The target is a dUTP diphosphatase from the Parcubacteria group: MSNVRVKIKKLRPDVKLPAYALPGDAGMDIFSNEEDVTIQPGQRHIFAVGWALEYEPGYATLIWDKSGLAGKHGLKVMGGLFEYTYRGEYMICLLNTSDQPYEIKNGEKIAQMIIQPINTAELEEVEELSESVRGAGRYGHTGK

The starting binder is a 94-residue minibinder: SLEERKRRTAKELFNLFLDNLGQFRSFFPSDEDVTEEEQRTFAKRRFRLFSYVGEEFSKGELLELVKALKEELKDDPLGQKILDILEQFIKEEN

Predicted complex (target, then binder):
């Protein structure tokens, strides 16, 4: 399955919609659609993006960090799982984990999103789990 | 028809508010951690959304929608606080 149909509705005028920047990108860029904001060290900021989505069951929206924002500036996406039943305005929460203030300007990329196929798990409680290569520890991990 | 479109829009705005509130509160450990400024910011954003999506609605029609939301959220103190602020924004519209 190569593509999923995603309906998007603007909930405010003049919002910039998510977009893939380059062919083959895994995620769509999400843009700030609000006034410039400075996020202080340790502060969270919740962006309201101005749009909502609809797509079929079997998918979820996953919100991921932009590597530059997360890696260079310590801006971490908080939460970021939206079920297919969510029809509200999308909200992106960024936490500033650094010791420096960071300014996000209107129209800047704040995160990215993936429309991810998902499965519903049926849990089976067991008394034991089988041994795995990772759990065996004493062999195979020392380069032998 | 205009009447059918308005009824559909009213249901949409009602559900948007409920969905938005649910998502919004999920970013906080508890409702008590939502500051008054955060409540006001959320309410202002809902007001802008209501104004755009519900542009065909009169002020009175939007206030009736808020009344319906207050009844739906009667056992939700955070929801009540936010709706009081939203109501103020609607009443003060230029």

The site spans several of the target's strands and loops. Its I46, M91 and C93 offer a nonpolar patch, F82 and Y86 add aromatic surface, and L11 provides another greasy foothold. Its K9, E34 and E89 supply charges. The binder meets this surface with its first two helices.

Every structure and binding outcome here is a computational prediction, and none comes from an assay. Each design carries one new mutation in the binder and is compared with the baseline, the best design so far.

If only mutations that improve binding are worth keeping, does F27I qualify? It doesn't; predicted binding falls sharply. On the binder's first helix, F27 rests against the target's I46, M91 and C93. With isoleucine, no reliable bound arrangement emerges. The smaller, branched side chain probably cannot cover the patch as the ring does.

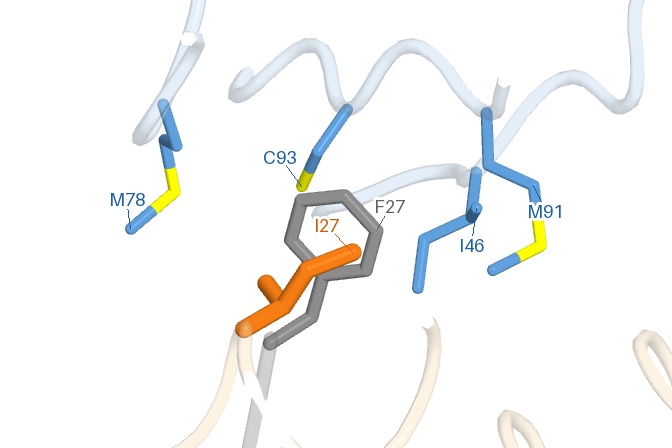
F27I is shown near target I46, M91 and C93, with the old side chain gray, the new one orange and target residues blue. These views use one predicted model apiece and draw its polar contacts as dashes; the text follows the consensus of the predictions, so the two can differ.

How would you rate L49Y? Harmful to predicted binding, most likely. L49, on the binder's second helix, touches target L11, and with tyrosine the binder's placement becomes uncertain. A rigid ring may fit poorly where two leucines meet.

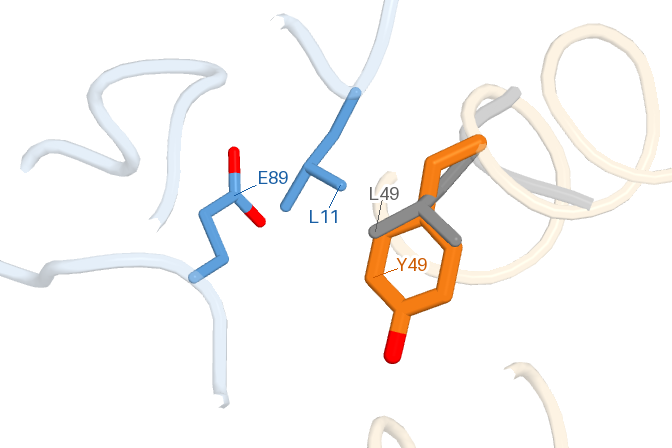
L49Y is shown beside target L11 and E89.

Is R45Y a gain, a loss or a wash? A large predicted loss. From the second helix, R45 forms a salt bridge with target E34, hydrogen-bonds to the backbone of target I46 and lies against target A48. The tyrosine design has no dependable pose, plausibly because it lacks arginine's charge and flexible reach.

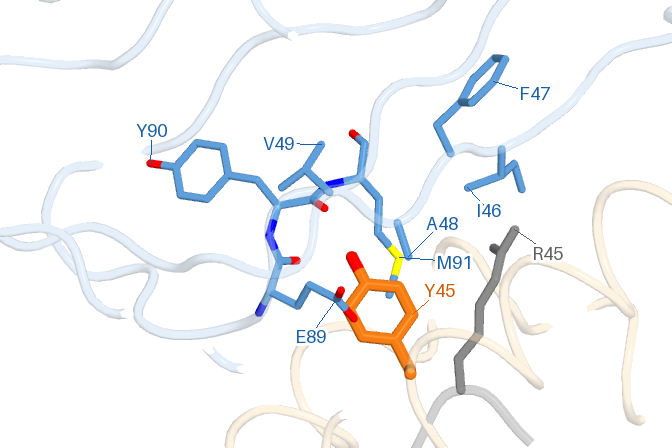
R45Y is laid onto the earlier design's pose near target I46, A48 and E89.

In which direction does F42P push binding? Steeply downward, in the prediction. F42 sits in the second helix against target M91, and the proline design finds no convincing position on the target. Proline both removes the ring and tends to disrupt helices, so either effect could be responsible.

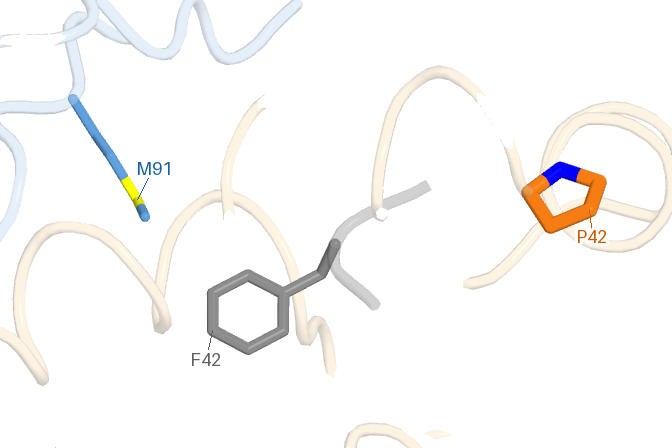
F42P is overlaid on the earlier design's pose beside target M91.

Does the R45V design hold onto the target as well as the baseline? No, it is predicted to hold far less well, and how it would sit is unclear. Valine is short, uncharged and a poor helix former, so it presumably cannot replace arginine's links to target E34 and I46.

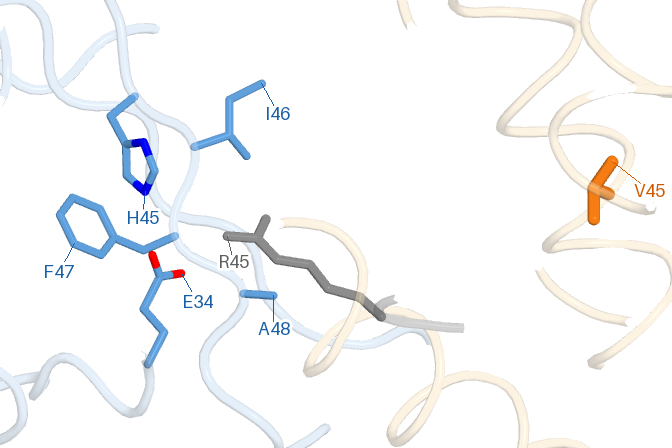
R45V is placed on the earlier design's pose near target E34, I46 and A48.

Does Q23K qualify as an improvement? It does; predicted binding goes up, and this design becomes the baseline. On the first helix, Q23 leans on the target's F82 and Y86. Lysine keeps both contacts and adds hydrogen bonds to the target backbone at G79 and L81. Its long carbon chain seems to suit the aromatic surface while bringing an amino group within reach of the loop's carbonyls.

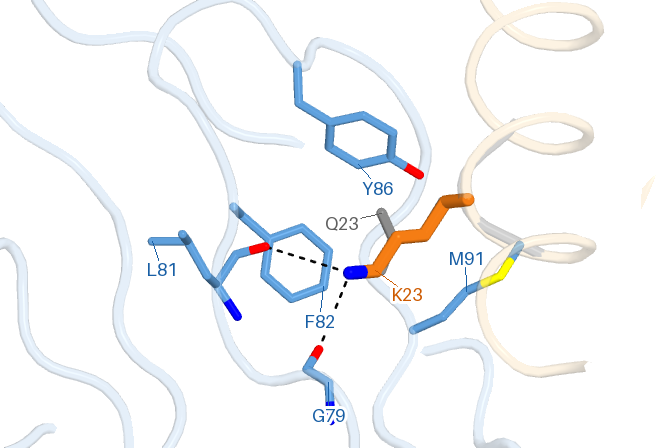
Q23K is shown among target G79, L81, F82 and Y86.

How does N20D rate? Most likely beneficial to predicted binding, so it joins Q23K in the baseline. N20, on the first helix, hydrogen-bonds to target Y86 and the backbone of target E89, and touches target E89 and M91. Aspartate keeps the backbone bond and the M91 contact, but loses the Y86 bond and puts a negative charge near that of E89.

Elsewhere, the binder's K23 and F24 both gain contact with target M91, while K23 loses its bond to target L81. Closer packing around M91 may outweigh the costs, though the contacts do not clearly explain the gain.

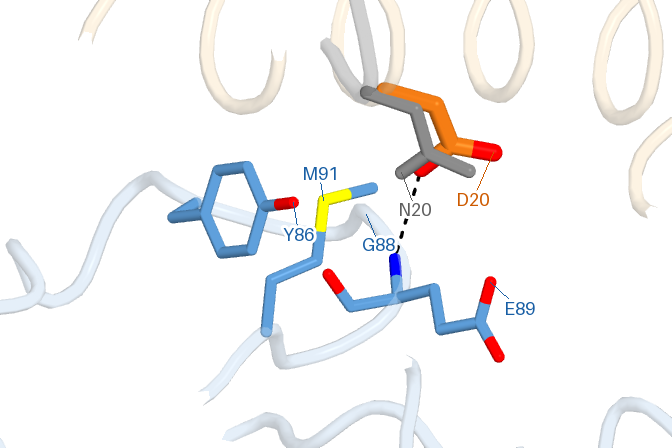
N20D is shown with target Y86, G88, E89 and M91.

What about L16E: gain, loss or wash? A predicted loss. L16, on the first helix, nestles against the target's L11 and G88. Glutamate trades those contacts for a salt bridge with target K9, which suggests that nonpolar packing is worth more here than another charge pair.

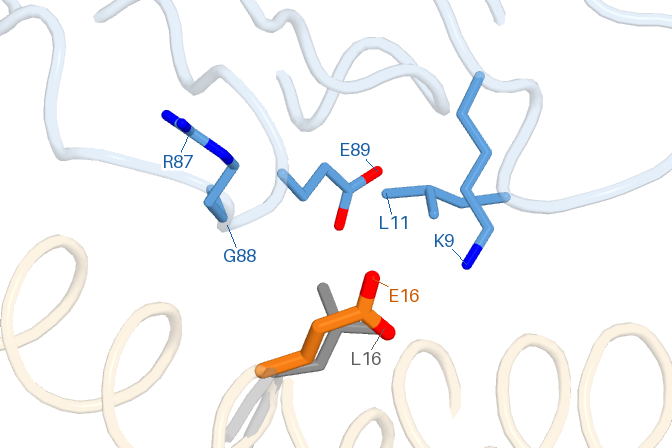
L16E is shown near target K9, L11 and G88.

Which way does D20M move binding? Far downward, as modelled. Methionine touches the target's G88, E89 and M91 but gives up the hydrogen bond to the E89 backbone. Binder L16 also comes away from target L11 and G88, and binder K23 from target M91. The longer side chain apparently costs a polar anchor and unsettles its neighbours.

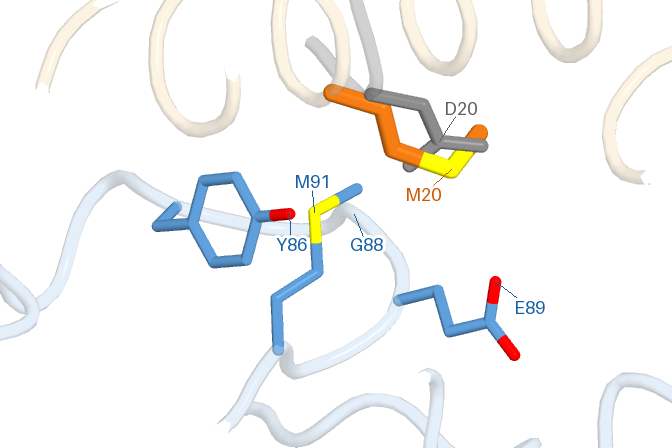
D20M is shown beside target G88, E89 and M91.

Does the R45W design grip the target as well as the baseline? No, its predicted grip is far weaker. Arginine pairs with target E34 and touches target A48, whereas tryptophan yields no trustworthy complex. Taken with tyrosine and valine, this suggests that nonpolar surface, large or small, is no substitute for a long, positive side chain.

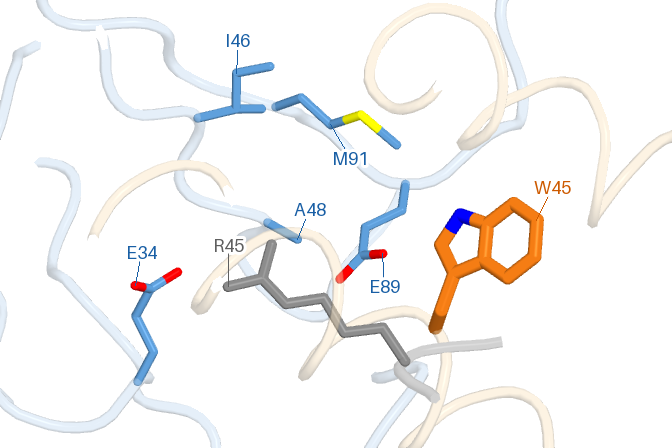
R45W is laid onto the earlier design's pose near target E34, I46 and A48.

Does D20K earn a place in the baseline? It doesn't; computed binding drops heavily, and no pose is well supported. A positive charge might look attractive beside target E89, but aspartate's hydrogen bond is to that residue's backbone. As with methionine, the likely lesson is that this position needs a short, polar side chain.

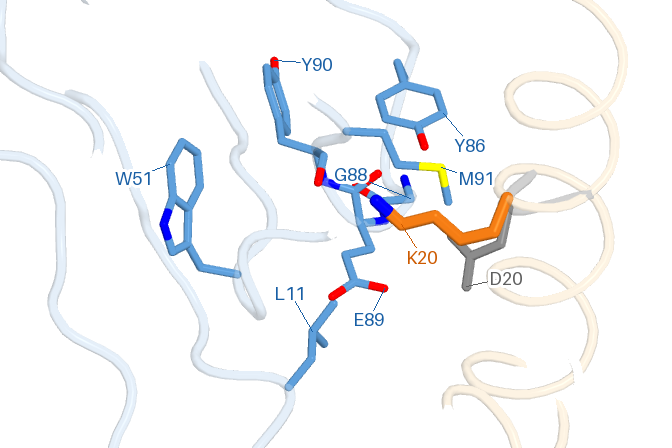
D20K is overlaid on the earlier design's pose near target Y86, E89 and M91.

What rating would you give Y52M? Very harmful, by the prediction. On the second helix, Y52 lies across the target's L11, R12 and P13. Methionine keeps the latter two but misses L11, as now does binder V53. New contacts from binder K23 to target L81 and from binder F27 to target G79 do not compensate. The broad ring probably helps seat this end of the helix on L11.

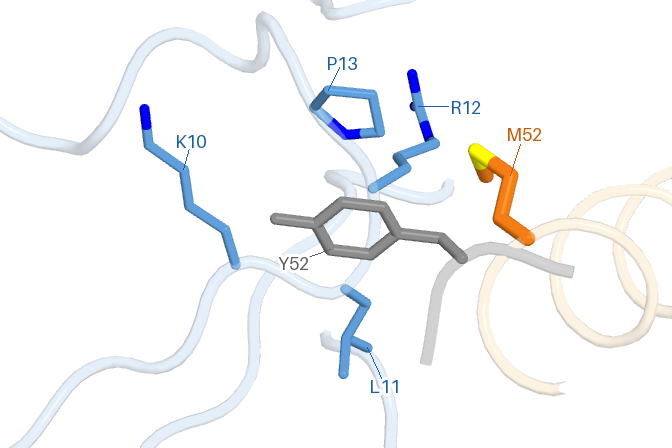
Y52M is shown against target L11, R12 and P13.

Gain, loss or wash for L49W? A heavy loss in predicted binding. Tryptophan still touches target L11, as leucine does, but binder L16 and V53 both lose their contact with it. L16 also exchanges target G88 for R87. One bulky ring seems to crowd out several smaller partners.

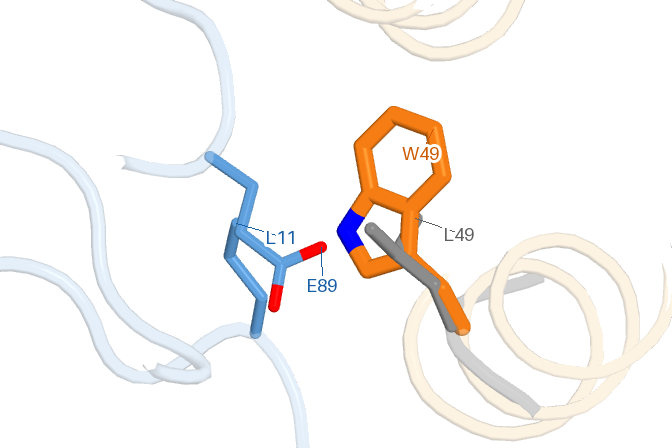
L49W is shown with target L11 and E89.

Where does L49F send binding? A long way down, in the computation. Phenylalanine retains the contact with target L11, while binder L16 loses its own. All three aromatic replacements fare worse than leucine, so shape appears to matter more here than added surface.

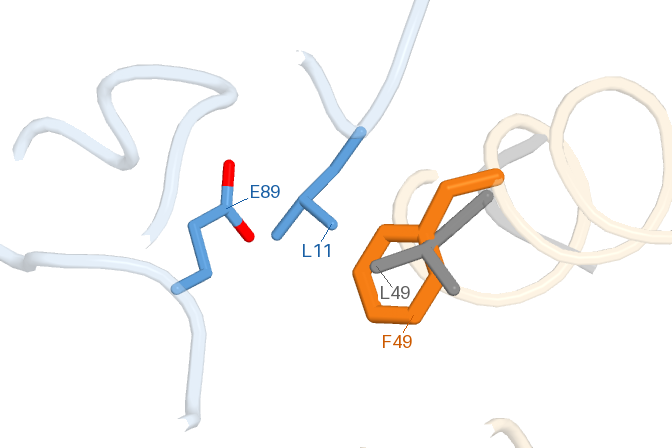
L49F is shown next to target L11 and E89.

Does the E12P design hold on as well as before? No, it is expected to hold less well. E12, on the first helix, forms a salt bridge with target K9, while proline makes no lasting contact. The missing charge is a likely cause, though proline may also distort the helix.

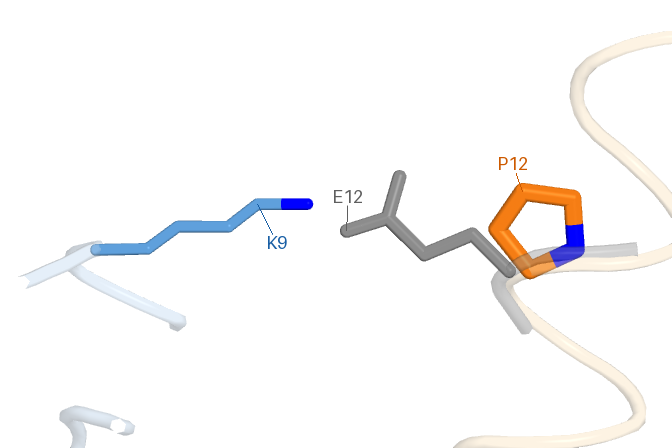
E12P is shown near target K9.

Does L16M make the cut? It does; predicted binding rises, and the mutation is carried forward with N20D/Q23K. Methionine keeps leucine's contacts with target L11 and G88. Meanwhile, binder D19 gains a hydrogen bond to the backbone of target R87, and binder K23 recovers its bond to target L81. A flexible nonpolar chain may let the first helix settle more comfortably against these loops.

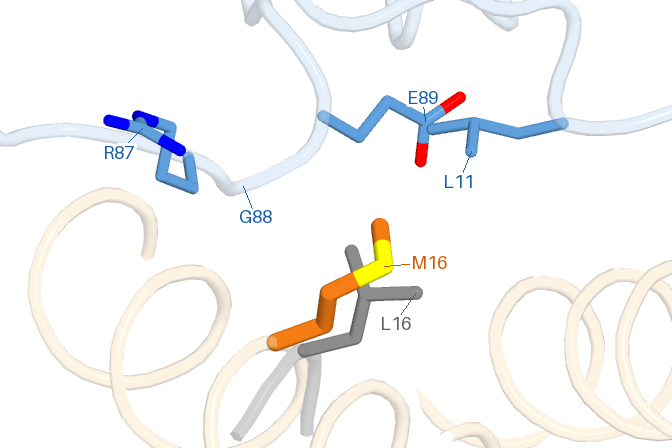
L16M is shown among target L11, R87 and G88.

How should we rate E93S? Most likely neutral for predicted binding, so the baseline stands. The position lies in a loop at the binder's C-terminal end, where neither glutamate nor serine keeps contact with the target.

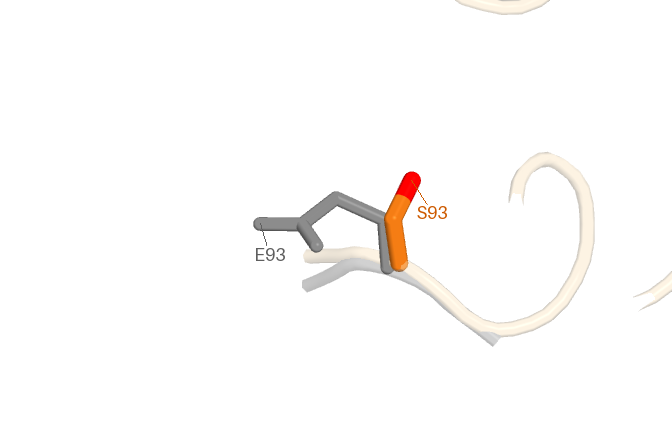
E93S is shown with no target residue close enough to draw.

Is F57L a gain, a loss or a wash? A predicted wash, and it is not kept. Neither side chain engages the target from this binder loop, which seems to tolerate the smaller nonpolar residue.

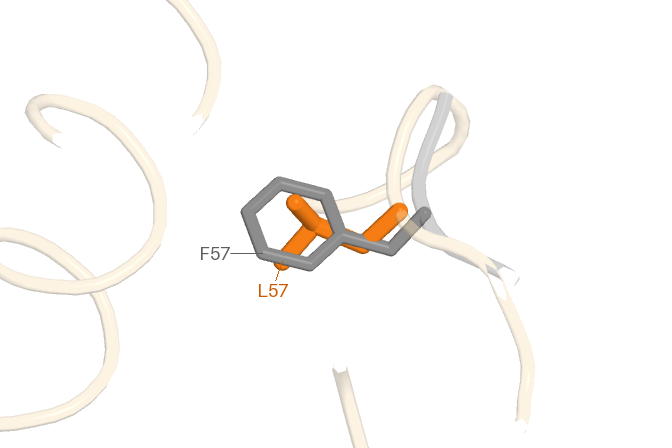
F57L is shown with no target residue within drawing range.

In which direction does R46A push binding? Downward, according to the prediction. R46, on the second helix, forms a salt bridge with target E89, and alanine has no stable contact to offer in its place. Losing that charge pair probably accounts for the decline.

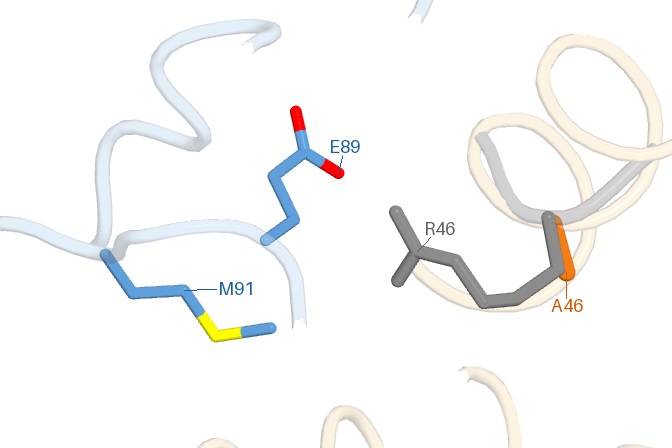
R46A is shown beside target E89 and M91.

The best design in the series is L16M/N20D/Q23K, which has a confidently modelled interface and is predicted to bind far better than the start: SLEERKRRTAKELFNMFLDDLGKFRSFFPSDEDVTEEEQRTFAKRRFRLFSYVGEEFSKGELLELVKALKEELKDDPLGQKILDILEQFIKEEN

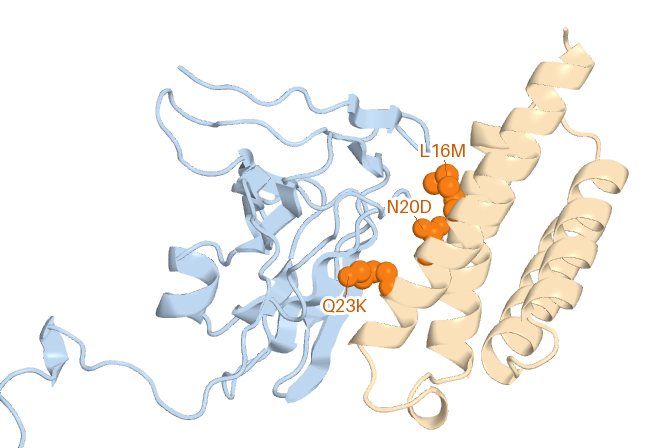
The whole final complex is shown with the target pale blue, the binder pale orange and the L16M/N20D/Q23K side chains as orange spheres.

So what does this target want from a binder? On the first helix, the predictions favor a flexible nonpolar methionine at 16 against target L11 and G88, and a short polar residue at 20, preferably aspartate, bonded to the backbone of target E89. They favor lysine at 23, lying along target F82 and Y86 and reaching the backbone of L81, and phenylalanine at 27 over the target's I46, M91 and C93.

On the second helix, they favor keeping F42 against target M91, with a compact leucine at 49 and a broad tyrosine at 52 around target L11. Three salt bridges are also worth preserving: binder R45 with target E34 above all, then binder R46 with target E89 and binder E12 with target K9.

The predictions argue against proline in these helices, aromatic rings at 49, long side chains at 20, a negative charge at 16, and giving up the rings at 27 and 52 or the arginine at 45. They also favor leaving the neighbouring contacts intact, since a side chain can keep its own hold on target L11 while the residues around it lose theirs.